The binder covers a patch of 7-cyano-7-deazaguanine synthase from Bacillus cereus where helices meet loops, and where nonpolar side chains lie among charged ones. All structures and binding effects described here are model predictions, not experimental measurements.

Target sequence: MKKEKAVVVFSGGQDSTTCLFWAIEQFAEVEAVTFNYNQRHKLEIDCAAKIAKELGIKHTVLDMSLLNQLAPNALTRTDMEITHEEGELPSTFVDGRNLLFLSFAAVLAKQVGARHIVTGVCETDFSGYPDCRDVFVKSLNVTLNLSMDYPFVIHTPLMWIDKAETWKLSDELGAFEFVREKTLTCYNGIIGDGCGECPACQLRKAGLDTYLQEREGANN

Starting binder: MTREEALEKYVEKRLKRTRELSKRQGRPPDEEKEELFIEDLEQYFDAFEEALSPEQFVEFKKFMAA

Predicted starting complex, target first:
Amino acid sequence: MKKEKAVVVFSGGQDSTTCLFWAIEQFAEVEAVTFNYNQRHKLEIDCAAKIAKELGIKHTVLDMSLLNQLAPNALTRTDMEITHEEGELPSTFVDGRNLLFLSFAAVLAKQVGARHIVTGVCETDFSGYPDCRDVFVKSLNVTLNLSMDYPFVIHTPLMWIDKAETWKLSDELGAFEFVREKTLTCYNGIIGDGCGECPACQLRKAGLDTYLQEREGANN
Amino acid sequence: MTREEALEKYVEKRLKRTRELSKRQGRPPDEEKEELFIEDLEQYFDAFEEALSPEQFVEFKKFMAA
């Protein structure tokens, strides 16, 4: 039933590309939006653009570099990296980025006549990032509808699944090989299976190995 | 649907999934976090019930329960 239009928050990684294929299955028209907020993300932006072009999807890149101005003291000029969560690149120092990204995605969505917004956030338990929680996303959806007088629906297809289940979803969508080979999760910029060493690659590989083992067992 | 029915449906779906993930990871459910989540969710429903018109709150309840 694909008679509506969606805007997908898209970064060219495993999760957002799986969501892109999910949206293509669900909706008649799909556009992608990518948020660029520092120069470190050039490889991700290039990767996202290549995927969108290959799939024939209109792709908008929004410059959000002003976010770097909001936390100059918290950023520290030396930028010591501490942790990587869920296979994504290290967080910058502005809390609540999904609030801002989804709000700008909503502005774009209304301009292009899309009711639907798709984002790849997930909540593994009660201790995840506040701006990835289901309650937060649903609250923002209500707020956006009130503030813009428009019937948005924010979809979070990955909210209740883990990394192995995300691989399973991509396979069910007929996109497993595409997602494995074309997406960028690696902190060191290596597309696909990555460098094998960084925290993002380790999380991605753990989910992949778990899924492949489960798929092998189902075949046997 | 009533406020209690919408809240119960959301809690049931969320705890079912969270407990499935704990089981896959070989960990027991974190009942203290589950209790805090339910308390926070009740306050969340209170805030929106107060802020929204009755008609808007009907739609909110359907949205949360979906």
């Amino acid at each position: 039933m694909k008679k509506e239009k969606a805007v997908v928050v898209f970064s060219g990684g495993q999760d957002s590309t799986t969501c892109l294929f999910w949206a293509i299955e669900q909706f008649a028209e799909v556009e992608a939006v990518t948020f660029n907020y520092n120069q470190r993300h050039k490889l991700e932006i290039d990767c996202a653009a290549k995927i969108a072009k290959e799939l024939g999807i209109k792709h908008t890149v929004l410059d959000m570099s002003l976010l770097n101005q909001l936390a100059p003291n918290a950023l520290t000029r030396t930028d010591m990296e501490i942790t990587h969560e869920e296979g994504e690149l290290p967080s910058t120092f502005v809390d609540g980025r999904n609030l801002l990204f989804l709000s700008f995605a909503a502005v774009l969505a209304k301009q292009v006549g899309a009711r639907h917004i798709v984002t790849g956030v997930c909540e593994t338990d009660f201790s995840g990032y506040p701006d990835c929680r289901d309650v937060f996303v649903k609250s923002l959806n209500v707020t956006l509808n009130l503030s813009m007088d428009y019937p948005f629906v924010i979809h979070t297809p990955l909210m209740w699944i883990d990394k192995a289940e995300t691989w399973k979803l991509s396979d069910e969508l007929g996109a497993f090989e595409f997602v494995r080979e074309k997406t960028l999760t690696c902190y060191n910029g290596i597309i696909g299976d990555g460098c094998g060493e960084c925290p993002a690659c380790q999380l991605r590989k753990a989910g992949l190995d778990t899924y492949l083992q489960e798929r092998e067992g189902a075949n046997n | 649907m009533t406020r209690e029915e919408a809240l119960e449906k959301y809690v049931e779906k969320r705890l079912k999934r969270t407990r499935e993930l704990s089981k896959r990871q070989g960990r027991p459910p974190d009942e203290e976090k589950e209790e805090l989540f339910i308390e926070d969710l009740e306050q969340y429903f209170d805030a929106f019930e107060e802020a929204l018109s009755p008609e808007q709150f009907v739609e909110f309840k359907k949205f949360m329960a979906a």

The minibinder has 66 residues, so any higher residue number belongs to the target. Each mutant is compared with the template, the best design so far. The first template is the starting binder, which cannot be placed reliably on the target.

## Positions 18, 36 and 44

Q: What happens when binder Thr18 changes to Met, Leu36 to Arg and Tyr44 to Met?

A: Predicted binding is greatly improved, and this mutant becomes the template. Met18 in the first helix rests on target Trp160, and Met44 in the second on Val135 and Ser139. Flexible, nonpolar methionines plausibly suit these surfaces, whereas Arg36 sits near the similarly charged Arg133. No single change can be credited.

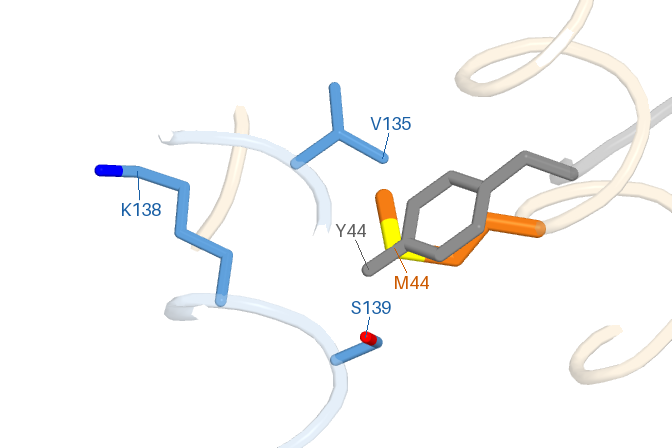
Binder Tyr44 (gray) to Met (orange), with target Val135, Lys138 and Ser139 in blue. These views use one predicted model apiece and draw its polar contacts as dashes; the text goes by what most predictions agree on, which may be fewer bonds.

## Positions 27, 37 and 48

Q: What about Arg27 to His, Phe37 to Trp and Phe48 to His?

A: This mutant is predicted to bind worse. Loop residue His27 gains a hydrogen bond to target Asp125, while position 37 trades Val135 for Phe126. His48 still meets Ser139 and Val142, but its polar ring may suit valine less well.

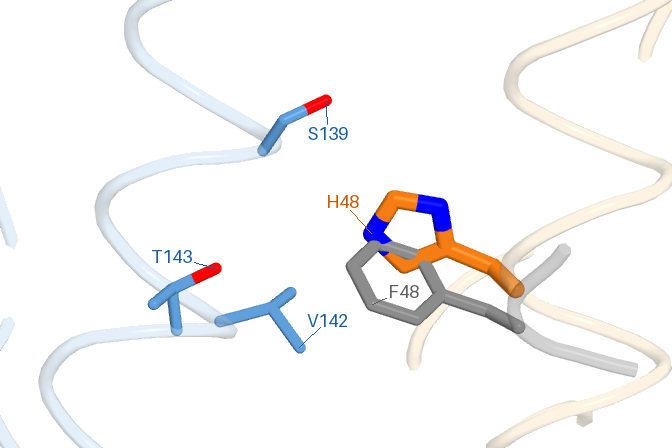
Phe48 to His, beside target Ser139, Val142 and Thr143.

## Position 52

Q: Does Leu52 to Met, in a binder loop, matter?

A: It is predicted to be harmful. Leucine grazes target Leu146, and methionine grazes both Leu146 and Val142. These light contacts do not explain the decline.

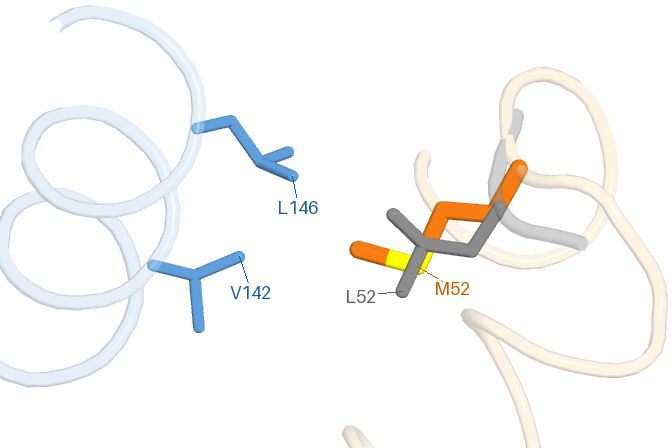
Leu52 to Met, with target Val142 and Leu146.

## Positions 21, 24 and 44

Q: How do Leu21 to Phe, Arg24 to Asn and Met44 to Tyr fare?

A: Predicted binding is sharply reduced, with no dependable placement. In the template, Leu21 lies against target Ile161 and Asp162, and Arg24 forms salt bridges with Asp162 and Glu214. Losing that charge could hurt, as could bulky rings at 21 and 44.

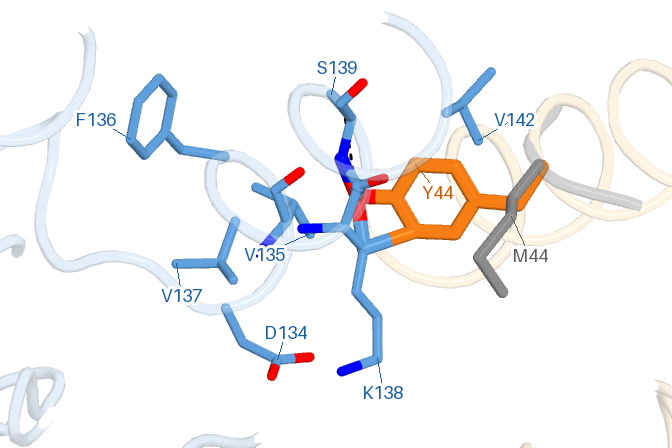
Met44 to Tyr, with the old binder overlaid on the new pose, near target Val135, Lys138 and Ser139.

## Positions 10, 17 and 24

Q: And Tyr10 to Met, Arg17 to Lys and Arg24 to Phe, all in the first helix?

A: The mutant is expected to be a far weaker binder, and its position becomes uncertain. Tyr10's hydrogen bond to target Asp134, Arg17's salt bridge to Glu165 and Arg24's acidic partners are all at stake, so the cause cannot be isolated.

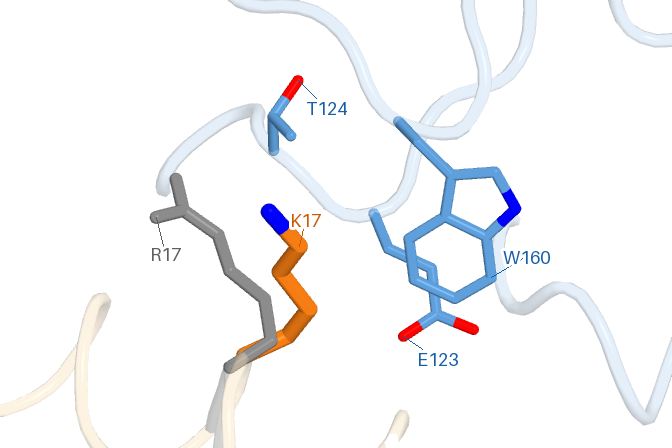
Arg17 to Lys, with the old binder overlaid on the new pose, near target Glu123, Thr124 and Trp160.

## Position 22

Q: What does Ser22 to Tyr do in the first helix?

A: It is expected to reduce affinity. Neither side chain touches the target consistently. Binder Arg17 stops resting on Trp160, but other contacts appear, leaving the reason unclear.

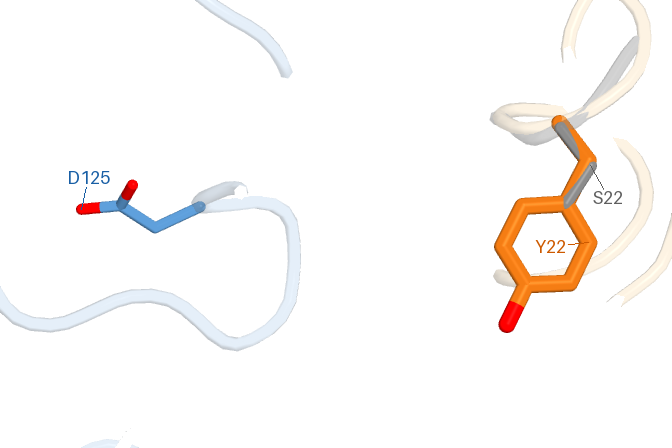
Ser22 to Tyr, with target Asp125.

## Position 21

Q: What follows from Leu21 to Phe alone?

A: The mutant is predicted to bind much worse and has no reliable pose. Leucine's place against target Ile161 and Asp162 may not accommodate a rigid ring. This change alone could account for the earlier triple mutant that contains it.

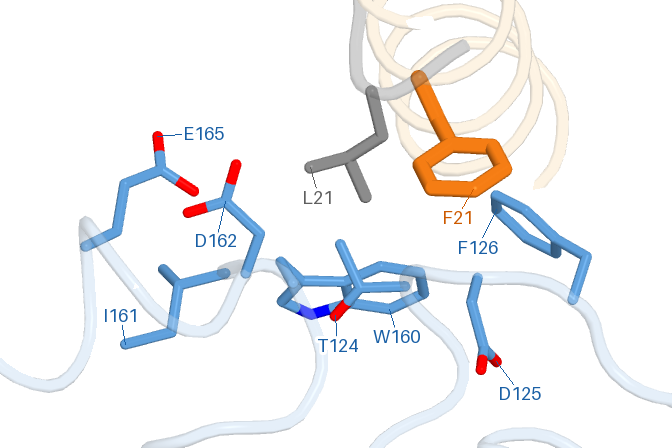
Leu21 to Phe, among target residues including Trp160, Ile161 and Asp162.

## Position 37

Q: How does Phe37 to Trp behave by itself?

A: Predicted binding is reduced. This second-helix side chain again leaves target Val135 for Phe126. Binder Met18 and Lys33 also reach Phe126, but Lys33 loses its hydrogen bond to the Glu123 backbone. The smaller ring seems to fit Val135 better.

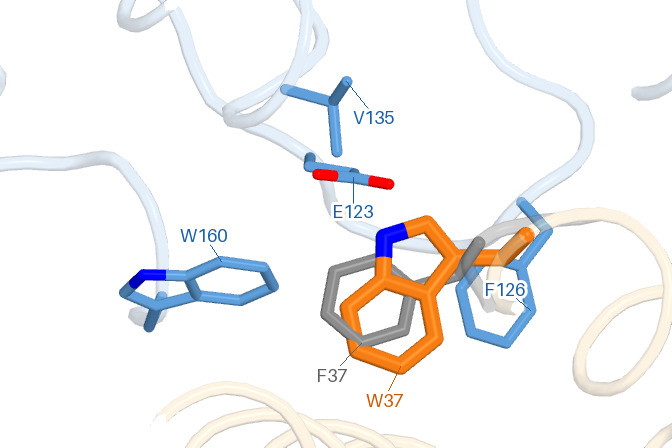
Phe37 to Trp, with target Glu123, Phe126, Val135 and Trp160.

## Position 17

Q: What if Arg17 changes to Asn?

A: That is predicted to be very harmful, leaving no trustworthy pose. Arginine lies on target Trp160, hydrogen-bonds to its backbone and pairs with Glu165. Short, neutral asparagine probably lacks the reach to replace it.

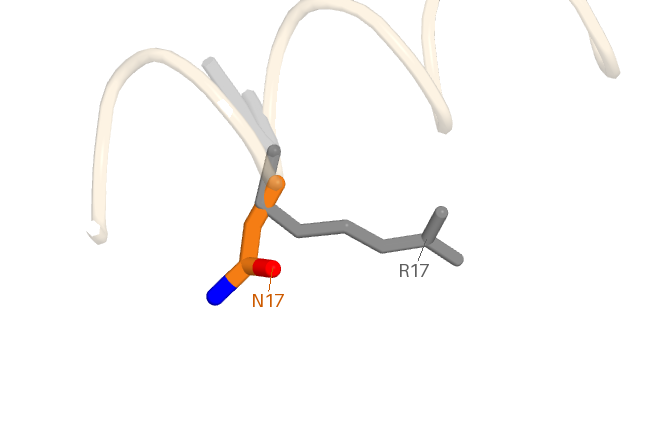
Arg17 to Asn, with the old binder overlaid on the new pose.

## Positions 17, 22 and 41

Q: What comes of combining Arg17 to Lys, Ser22 to Tyr and Leu41 to Ala?

A: This mutant is predicted to bind better and becomes the template. Lys17 keeps only the packing against target Trp160, Tyr22 has no lasting partner, and Ala41 just brushes Val135. Binder Asp40 now leans on Val135, and Tyr10 hydrogen-bonds to its backbone. Perhaps the smaller alanine lets them settle closer, though it is never tested alone.

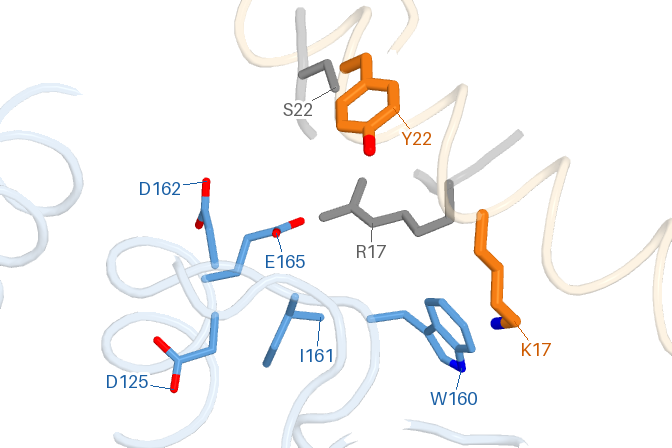
Arg17 to Lys and Ser22 to Tyr, near target Asp125, Trp160 and Glu165.

## Position 14

Q: What is the effect of Arg14 to Asn, in the first helix?

A: Predicted binding is essentially unchanged, so the template keeps arginine. Asparagine gives up a salt bridge to target Asp134, but avoids repulsion from Lys138 and adds a hydrogen bond to Trp160, which both side chains touch. These effects may cancel.

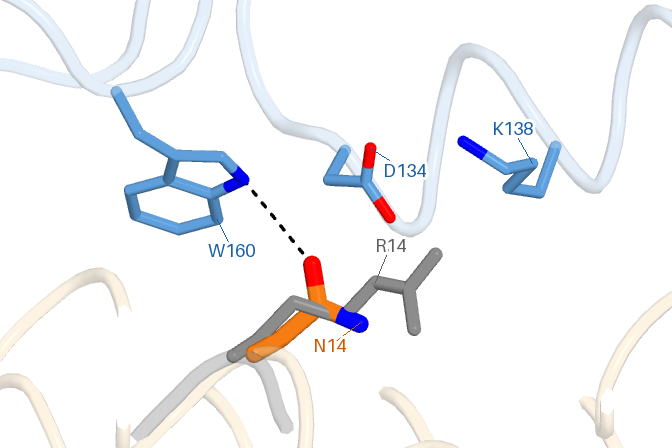
Arg14 to Asn, with target Asp134, Lys138 and Trp160.

## Positions 10, 14 and 40

Q: How about Tyr10 to Arg, Arg14 to Tyr and Asp40 to Ser?

A: Together they are expected to reduce affinity greatly, and no clear pose emerges. In the template, Tyr10 and Arg14 engage target Asp134, while Asp40 pairs with Arg133. Disturbing this whole polar network may be too costly.

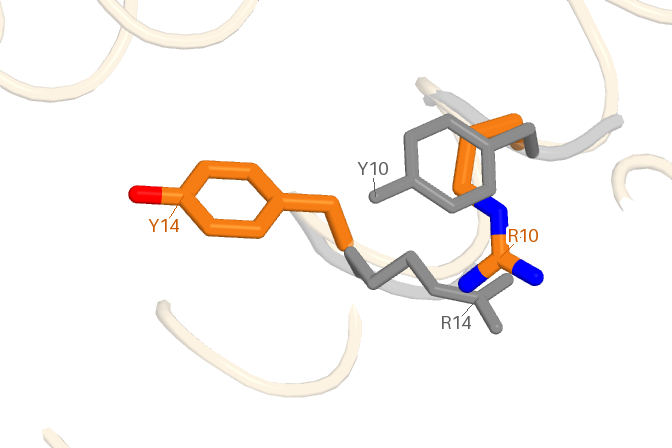
Tyr10 to Arg and Arg14 to Tyr, with the old binder overlaid on the new pose.

## Position 17 again

Q: What does changing Lys17 back to Arg do?

A: It is predicted to be slightly helpful and is carried forward. Arginine recovers the hydrogen bond to the target's Trp160 backbone and the salt bridge with Glu165. Lysine therefore probably does not explain the gain it accompanied.

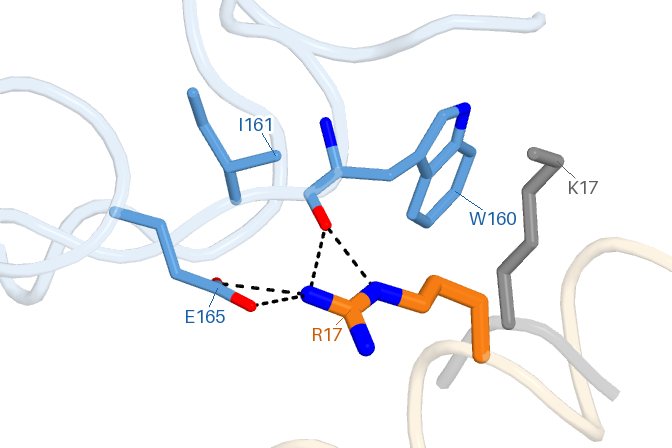
Lys17 to Arg, with target Trp160, Ile161 and Glu165.

## Positions 21, 33 and 44

Q: Where do Leu21 to Trp, Lys33 to Gln and Met44 to Tyr lead?

A: The result is expected to be a much weaker binder, without a settled pose. Large rings replace Leu21, against target Thr124, Ile161 and Asp162, and Met44, against Val135 and Ser139. Crowding is plausible, although Lys33's hydrogen bond to the Glu123 backbone may also matter.

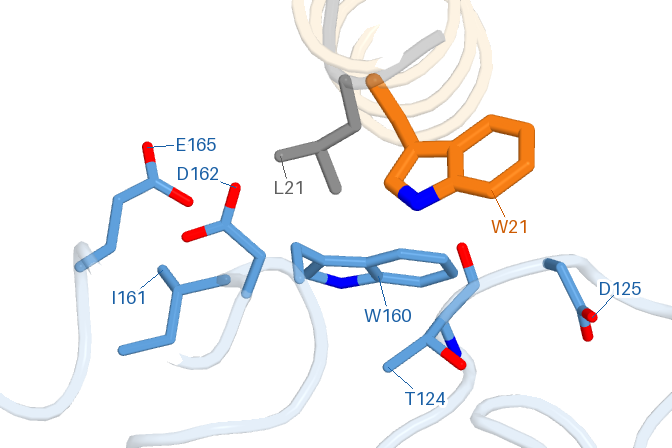
Leu21 to Trp, near target Thr124, Trp160, Ile161 and Asp162.

## Position 20

Q: Does Glu20 to Arg, in the first helix, make a difference?

A: It is expected to enhance affinity and joins the template. Glutamate has no steady partner, whereas arginine pairs with target Glu165 and hydrogen-bonds to the Trp160 backbone, roles previously held by Arg17. Positive charge likely suits this acidic neighborhood better.

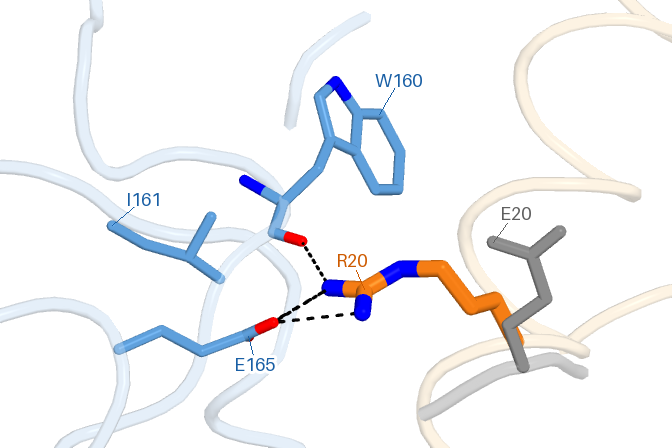
Glu20 to Arg, with target Trp160, Ile161 and Glu165.

## Position 48

Q: What about Phe48 to Trp, in the second helix?

A: Predicted binding is greatly reduced. Tryptophan keeps target Val142, reaches Leu146 and hydrogen-bonds to Ser139 instead of resting on it. However, binder Asp40 loses its salt bridge to Arg133, and Phe63 loses Val142, suggesting that the larger ring disturbs the wider fit.

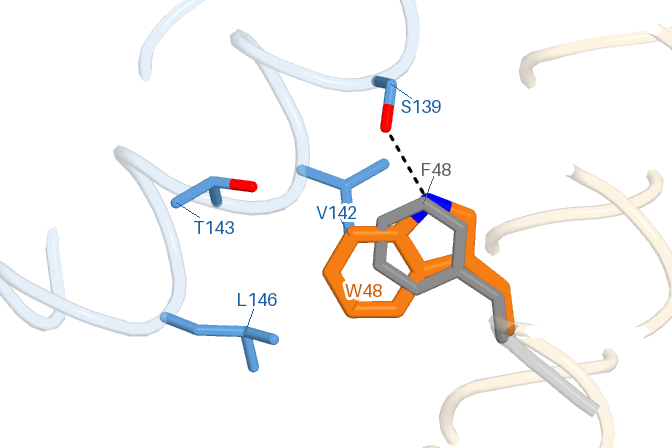
Phe48 to Trp, with target Ser139, Val142, Thr143 and Leu146.

## Positions 18, 40 and 44

Q: How do Met18 to Thr, Asp40 to Leu and Met44 to Thr compare?

A: The combination is predicted to be harmful. Position 18 shifts from target Glu123 and Trp160 to Asp125 and Phe126. Leu40 touches Arg133 but cannot pair with its charge, and the shorter Thr44 keeps Val135 without Ser139. Any of these could contribute.

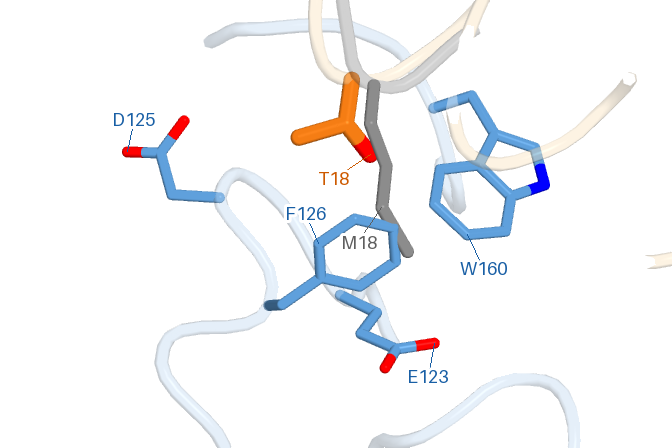
Met18 to Thr, with target Glu123, Asp125, Phe126 and Trp160.

## Positions 17, 24 and 56

Q: What happens with Arg17 to Leu, Arg24 to His and Gln56 to Ala?

A: This mutant is predicted to bind worse. Leu17 still lies on target Trp160, and Ala56 in the third helix loses only a glancing contact with Leu146. The likeliest cost is His24, which skims Asp162, Glu165 and Glu214 where arginine forms salt bridges.

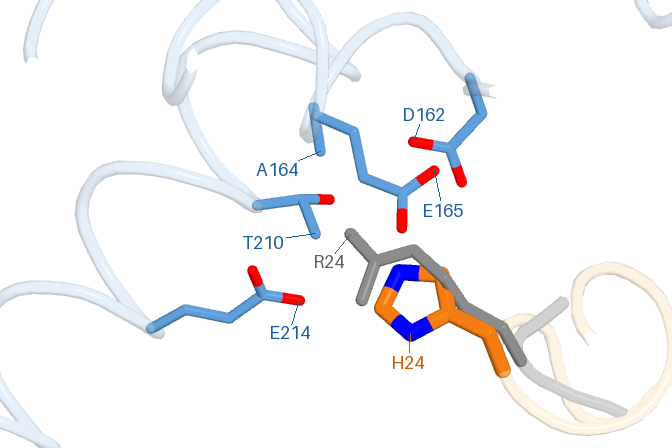
Arg24 to His, near target Asp162, Glu165 and Glu214.

## What the target wants

The best design overall is the Glu20 to Arg mutant, which also carries Met18, Tyr22, Arg36, Ala41 and Met44. It has a confidently modelled interface and is predicted to bind far better than the start.

Its sequence: MTREEALEKYVEKRLKRMRRLYKRQGRPPDEEKEERFIEDAEQMFDAFEEALSPEQFVEFKKFMAA

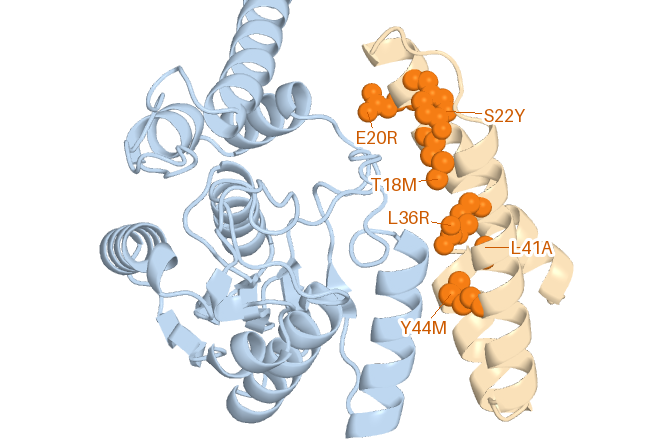
The final complex, with the target pale blue, the binder pale orange and side chains that differ from the start as orange spheres.

The predictions favor arginines at binder positions 20 and 24, facing the target's acidic Asp162, Glu165 and Glu214. Beside them, Arg17, Met18 and Leu21 cover Trp160. Nonpolar Phe37, Met44 and Phe48 follow the target helix along Val135, Ser139 and Val142, with Phe60 and Phe63 also on Val142. Tyr10 and Asp40 supply polar partners for Asp134 and Arg133, though neither is tested alone, while position 14 accepts arginine or asparagine.

The predictions disfavor extra bulk where packing already exists: aromatic rings at 21, tryptophan at 37 or 48, and possibly tyrosine at 44, which is never isolated. They also argue against short, polar asparagine at 17 and, less directly, against removing the positive charge at 24.